Q: The target is a YbaB/EbfC family DNA-binding protein from Pseudonocardiaceae.

Target sequence: MTTDPDAMLAGWRQQIDQKMQQAQQLQDAAKAVQVSQTSRDGVVTVTVDHTGNLVGLDLADAVLRKRPAEISGEVLDTLRQAQSKLAERMRDVMQPVTGDDSDTLEAVVTGFRERFPEAENDTAPTCHPAPADDEDDEDGSWMDRRRGF

Starting minibinder: SGESEVERAIRRFLVNELVEQIRRGYEPAPDDESLRRYAERLIEEAEERGIDWIEALHELPPEVLRAIRPVVVMRALRRRRRRRQ

The predicted pose of the binder on its target:
Amino acid sequence: MTTDPDAMLAGWRQQIDQKMQQAQQLQDAAKAVQVSQTSRDGVVTVTVDHTGNLVGLDLADAVLRKRPAEISGEVLDTLRQAQSKLAERMRDVMQPVTGDDSDTLEAVVTGFRERFPEAENDTAPTCHPAPADDEDDEDGSWMDRRRGF
Amino acid sequence: SGESEVERAIRRFLVNELVEQIRRGYEPAPDDESLRRYAERLIEEAEERGIDWIEALHELPPEVLRAIRPVVVMRALRRRRRRRQ
């Protein structure tokens, strides 16, 4: 019978101590995460930490040619882009640490995706089962011609 | 709350482990007193490790919670007395 209470407790102590050690390793890895994102025109660079807080903002000299509303919009867009990458970045950093405990990793990644949704046109493959590209148009112009309507 | 997503996930995982261990002791326990002693030991170990055993109570099946309720009440009263000091 697997019901000896002392044996069950001793087994649990060993298991939970290992999980506590893994938790510390995960927390250390997560706390080191930062995501830097640069705007498309290179003028704004933001950095967010593992909580999604803005911890760095760098503006190139070209920002002085922009109106205040343009600057604000570009900063907020760049911030949103940086935050949207946290879930994927967290997965990349934590996966080597989790070993067999993929449930903890998925819970973390899901939480970040709920707070900071990824863009619709992310780099992940489409959910379409067949190859949808069809090698129709060259990649450089697909945004305007392939899906414009 | 000031709790990060990683901290929340780890806390929930540890709570779920405690819930599973209490559940595993319920079926083989020959009586409610044996289950209460086992649960009391687990809760004590969880407190030493900072695991939120009160949250675990919300995940237990009602029949298990009912069986260990005296342990839960006594531990909760002890925690409140320590905070007052």

A: The structures and binding outcomes here are all computed predictions, not measurements.

Q: The first step is Glu7Ser/Ala46Phe. Binder Glu7 grazes target Gln27, and binder Ala46 grazes target Trp12. What happens?

A: The variant is expected to be a much weaker binder, with no reliable pose. Phenylalanine may be too bulky for that spot, though the mutations are not tested separately. The starting design remains the reference.

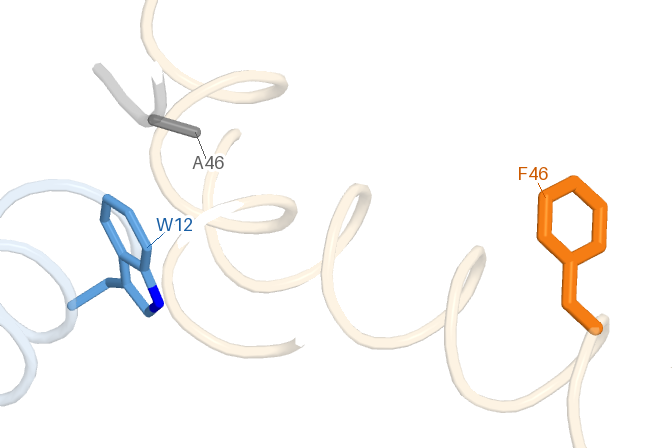
Ala46Phe near target Trp12, overlaid on the earlier pose, with the old side chain gray, the new one orange and target residues blue. The close-ups each come from a single predicted structure, whose polar contacts are dashed; a bond that most other predictions lack is treated as absent in the text.

Q: What about Gly25Asp/Arg41Thr? Binder Gly25 brushes target Met8, while Arg41, in the binder's second helix, rests on target Leu9 near the like-charged Arg13.

A: This pair is expected to hurt badly, and no clear placement emerges. Any relief from charge repulsion may be outweighed by shortening the arginine or replacing the flexible glycine.

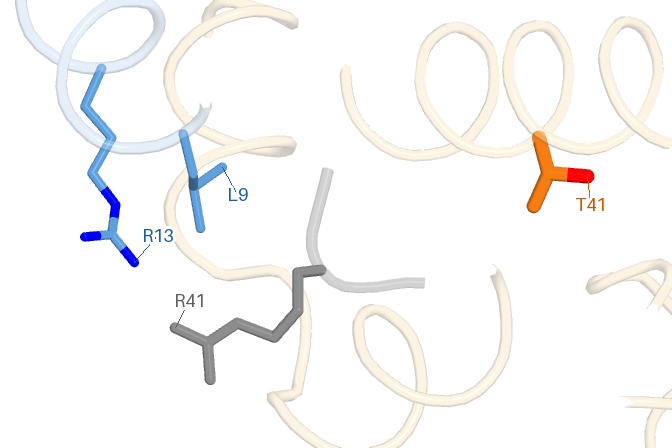
Arg41Thr overlaid on the earlier pose, with target Leu9 and Arg13.

Q: And Tyr38Phe, where the binder's tyrosine lies against target Pro5 and Met8?

A: It is expected to be a far weaker binder, without a dependable pose. Only a hydroxyl is removed, and the contacts don't explain so large an effect.

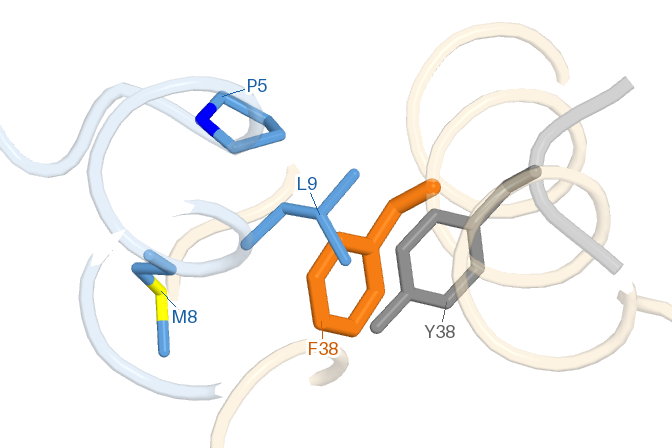
Tyr38Phe with target Pro5, Met8 and Leu9.

Q: How does Leu18Ala fare? This leucine in the binder's first helix only skims target Trp12.

A: It is expected to hurt, and the pose becomes uncertain. Leucine may support the binder's helices around the tryptophan in a way alanine cannot.

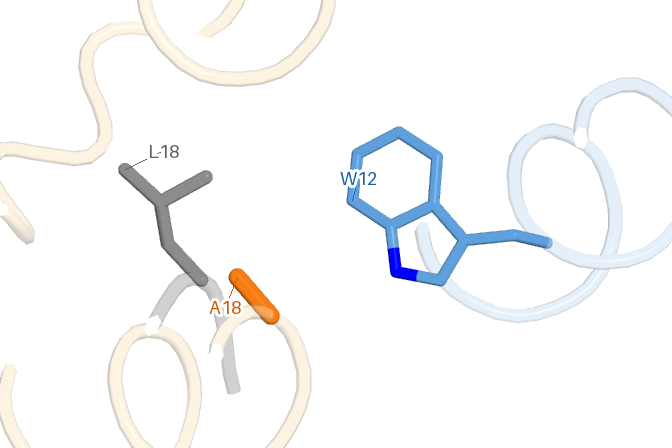
Leu18Ala beside target Trp12.

Q: Next is Ser4Thr, at a binder loop position with no lasting target contact.

A: The result is expected to be a stronger binder and becomes the reference. Thr4 lightly touches target His50 and Thr51, while binder Glu45 loses its packing on target Trp12. The added methyl may help settle this end, but such faint contacts explain little.

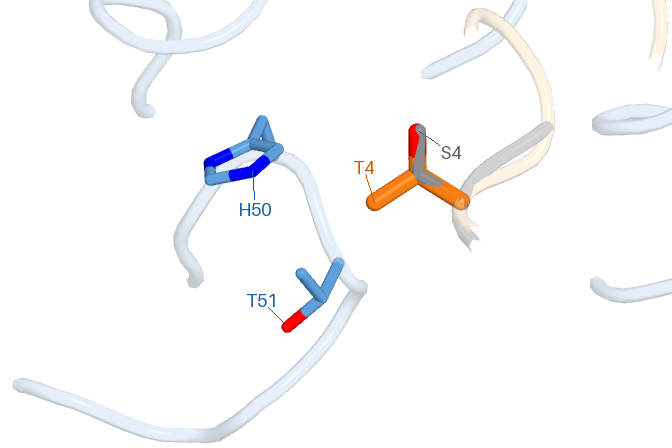
Ser4Thr near target His50 and Thr51.

Q: What does Arg24Asn/Arg41Gln do? Binder Arg24 grazes target Met8, and binder Arg41 now forms a salt bridge with target Asp6 besides resting on Leu9.

A: It is expected to hurt severely. Asn24 makes no stable contact, and Gln41 keeps target Leu9 but loses the salt bridge, although binder Glu45 gains packing on target Trp12 and Arg13. The missing charge pair is a plausible cause, but either mutation could contribute.

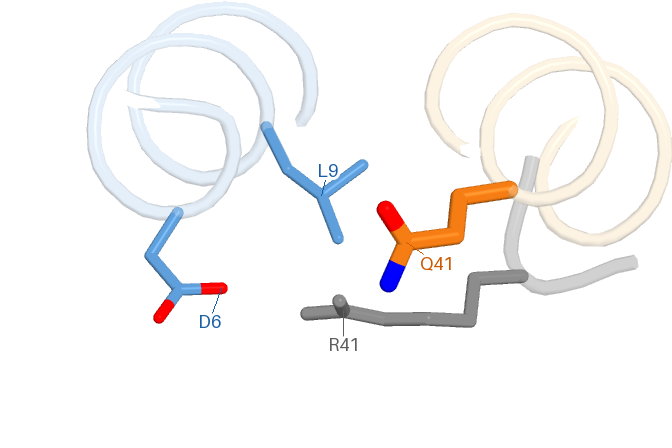
Arg41Gln with target Asp6 and Leu9.

Q: And Ala9Ile/Phe13Ile? Binder Ala9 lightly meets target Thr104, Ala107 and Val108, and binder Phe13 leans on target Lys19.

A: This is expected to be a much weaker binder, and it finds no convincing pose. Isoleucine branches close to the backbone, so it may crowd the interface or strain the first helix at either position.

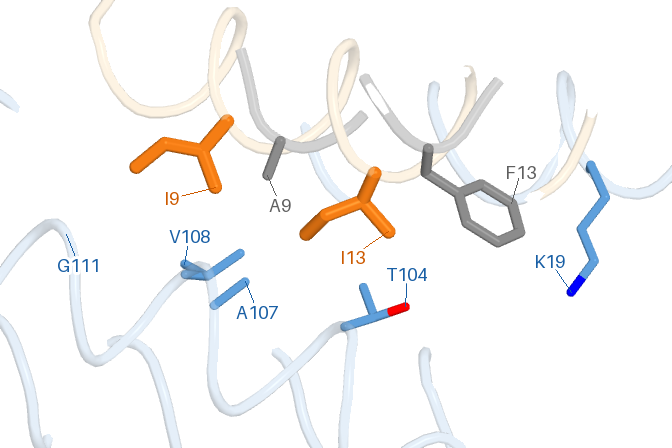
Ala9Ile/Phe13Ile with target Lys19, Thr104, Ala107, Val108 and Gly111.

Q: What of Thr4Val/Glu45Lys? Binder Thr4 brushes target His50 and Thr51, and binder Glu45 forms a salt bridge with target Arg13.

A: The pair is expected to hurt greatly, leaving the placement unresolved. Lysine would turn attraction to that arginine into repulsion, a likely reason, though the valine's share is unknown.

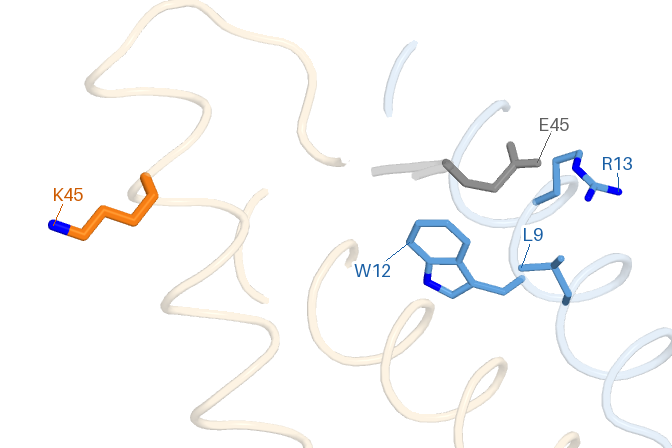
Glu45Lys overlaid on the earlier pose, with target Leu9, Trp12 and Arg13.

Q: Now Arg24Lys/Arg41Phe, replacing the binder arginines that graze target Met8 and engage target Asp6 and Leu9, respectively.

A: This variant is expected to be a far weaker binder. Lys24 has no stable contact, and Phe41 lies on target Leu9 and Arg13 without the salt bridge. The pose shifts, parting binder Glu7, Leu18 and Tyr38 from their respective target partners Gln27, Trp12 and Met8. A ring may be a poor substitute for the charge pair, though the Arg24 change clouds that inference.

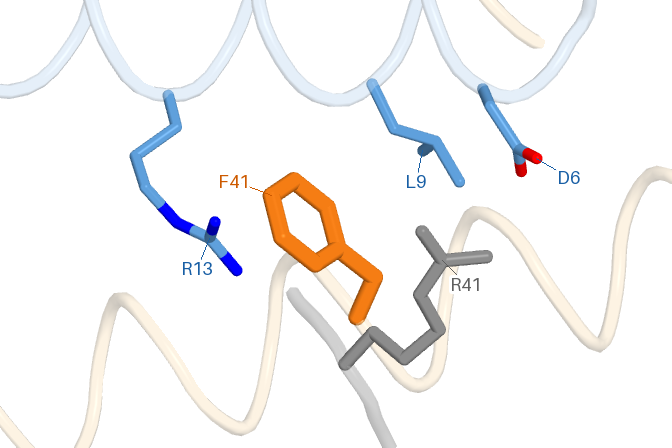
Arg41Phe with target Asp6, Leu9 and Arg13.

Q: How about Glu5Pro/Ala29Leu? Binder Glu5 lies against target Gly111, Phe112 and Arg115, forming a salt bridge with the last. Ala29, in a binder loop, has no regular partner.

A: They are expected to help, and both enter the reference. Pro5 keeps target Gly111 and Phe112, and Leu29 reaches target Thr3 and Pro5. Binder Val6 gains target Phe112 and binder Glu17 pairs with target Lys19, while the hydrogen bond to target Gln27 and binder Leu14's contact with target Ile16 disappear. Proline suits the start of a helix and leucine adds nonpolar surface, so either may offset the lost bridge to target Arg115.

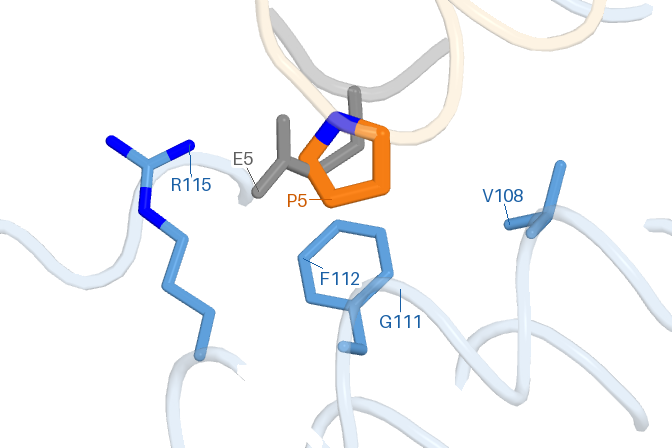
Glu5Pro with target Val108, Gly111, Phe112 and Arg115.

Q: What happens with Tyr38Gln, replacing the binder's ring against target Pro5 and Met8?

A: It is expected to hurt heavily, and no trustworthy pose remains. A flexible, polar glutamine probably covers this nonpolar patch poorly.

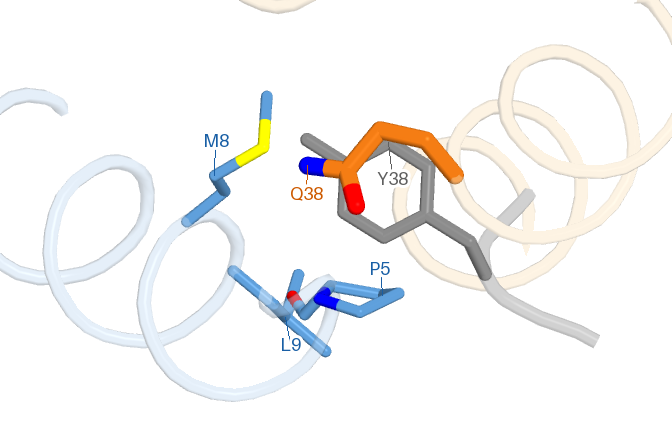
Tyr38Gln with target Pro5, Met8 and Leu9.

Q: And Gln21Leu/Leu42Ala? Both binder residues sit against target Trp12, and Leu42 also meets target Leu9.

A: The design is expected to be a weaker binder. Leu21 covers target Met8, Leu9 and Trp12, but Ala42 only skims target Leu9. Contacts also rearrange along the first helix, where binder Val6 trades target Ala30 and Phe112 for Met94. The new leucine perhaps fails to make up for the gap left by the old one.

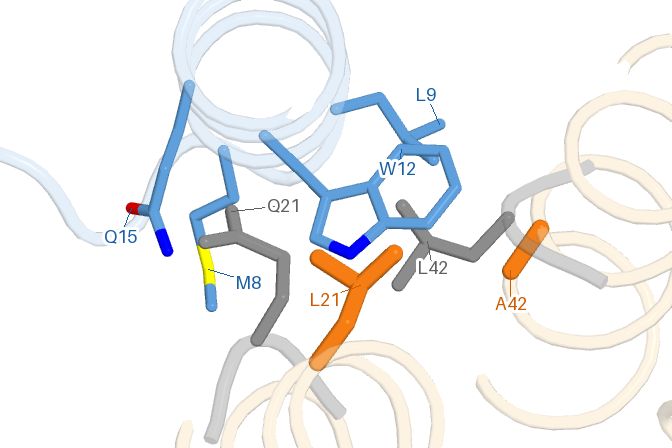
Gln21Leu/Leu42Ala with target Met8, Leu9, Trp12 and Gln15.

Q: Next comes Phe13Met/Pro28Glu. Binder Phe13 now touches target Lys19 and Asp101, and binder Pro28 rests on target Thr3.

A: This is expected to be a stronger binder, so both mutations join the reference. Met13 lies on target Lys19 and Ala23, while Glu28 only grazes target Thr3 and Met8. Binder Val6, Ile10 and Leu14 gain target Met94, Leu26 and Lys19, respectively. Flexible, unbranched methionine may let the helix seat more snugly, although its effect isn't isolated.

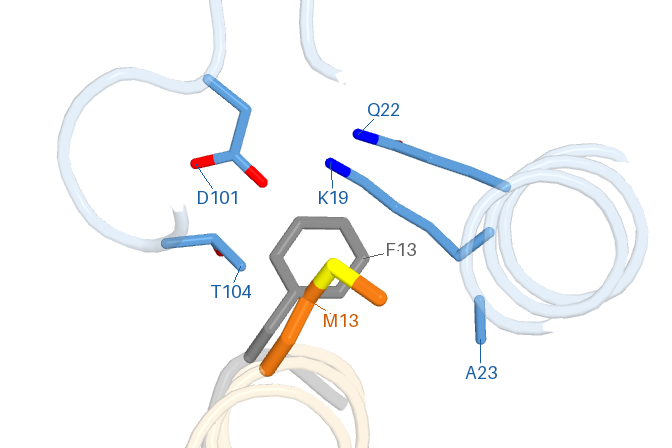
Phe13Met with target Lys19, Gln22, Ala23, Asp101 and Thr104.

Q: What about Ala9Phe, where the binder's alanine just reaches target Thr104, Ala107 and Val108?

A: It is expected to hurt. The ring contacts target Leu26, Met94, Thr98, Thr104 and Val108, while binder Val6 exchanges target Val108 for Met90. The extra bulk may displace its neighbor, so broader contact need not mean a better fit.

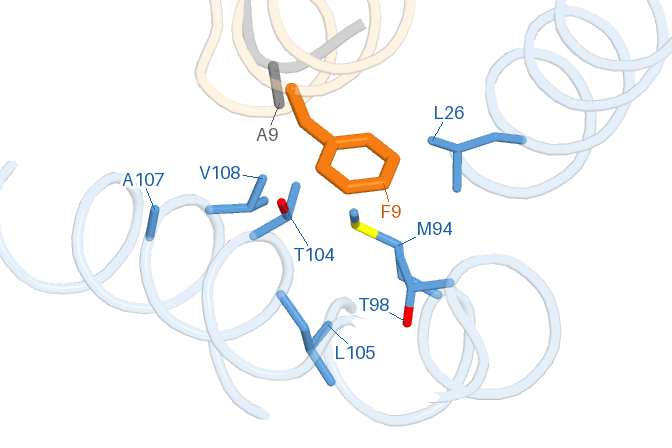
Ala9Phe among target Leu26, Met94, Thr98, Thr104, Leu105, Ala107 and Val108.

Q: And Ile10Thr/Tyr38Phe? Binder Ile10 sits on target Ala23, Leu26 and Gln27, and binder Tyr38 on target Pro5, Met8 and Leu9.

A: Predicted binding is about the same, so the reference stands. Thr10 keeps target Ala23 and Leu26 and hydrogen-bonds to Gln27, which binder Val6 now touches too. Phe38 retains the tyrosine's partners. The hydroxyl thus seems dispensable here, unlike in the starting design, though Thr10 could be masking a cost.

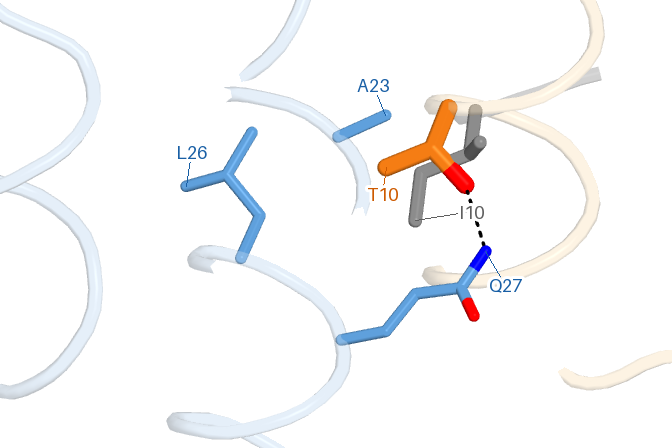
Ile10Thr with target Ala23, Leu26 and Gln27.

Q: What does Pro5Asp/Ala9His do? Binder Pro5 rests on target Gly111 and Phe112, and binder Ala9 skims target Thr104, Ala107 and Val108.

A: It is expected to be a much weaker binder. Asp5 trades that packing for a salt bridge with target Arg115, and His9 presses on the alanine's partners. Binder Val6 loses target Met94 and Phe112, and binder Arg49 approaches the like-charged target Arg13. The bridge probably cannot repay the lost nonpolar packing, and histidine may add crowding.

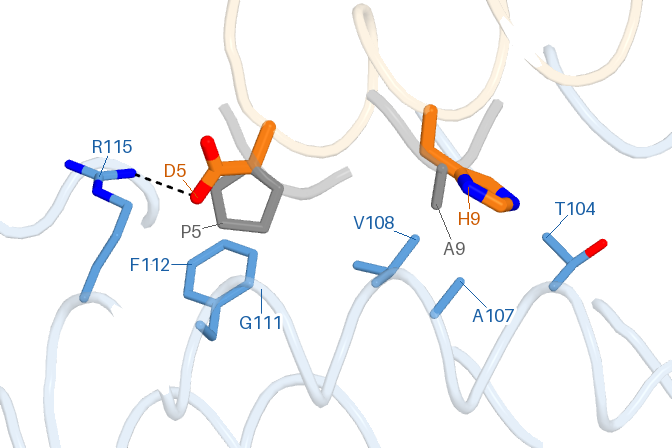
Pro5Asp/Ala9His with target Thr104, Ala107, Val108, Gly111, Phe112 and Arg115.

Q: Which design is best overall?

A: The one carrying Ser4Thr/Glu5Pro/Phe13Met/Pro28Glu/Ala29Leu. It is expected to be a much stronger binder than the start, with a confidently modeled interface.

Final sequence: SGETPVERAIRRMLVNELVEQIRRGYEELPDDESLRRYAERLIEEAEERGIDWIEALHELPPEVLRAIRPVVVMRALRRRRRRRQ

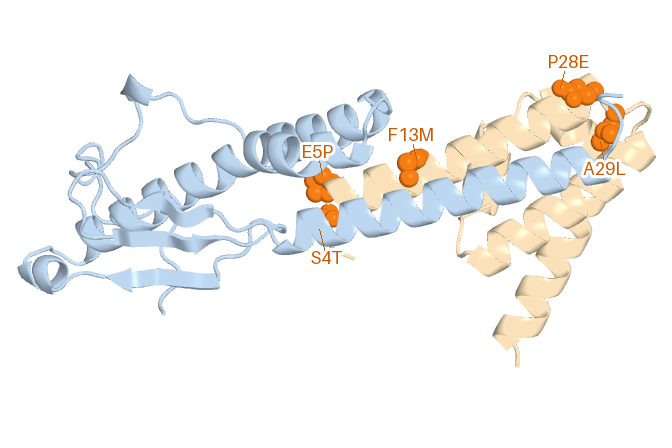
The whole final complex, with the target pale blue, the binder pale orange and side chains that differ from the start as orange spheres.

Q: What does this target want from a binder?

A: The predictions favor well-fitted nonpolar side chains along the binder's first helix: Pro5 and Val6 at target Phe112, Ile10 and Met13 around target Ala23, and Leu14 at target Met20. Farther along, they favor binder Leu29 and a ring at position 38 over target Pro5 and Met8, with binder Leu42 on target Leu9 and Trp12. Binder Thr4 and Leu18 are worth keeping despite their sparse contacts.

Complementary charges flank this packing, with binder Glu17, Arg41, Glu45 and Arg49 pairing with target Lys19, Asp6, Arg13 and Asp17, respectively.

The predictions argue against enlarging binder Ala9, shrinking Leu18 or putting glutamine at position 38. Less certainly, since these come from paired mutations, they disfavor removing the charge of binder Arg41, reversing that of Glu45, trimming Leu42 or adding bulk at Ala46.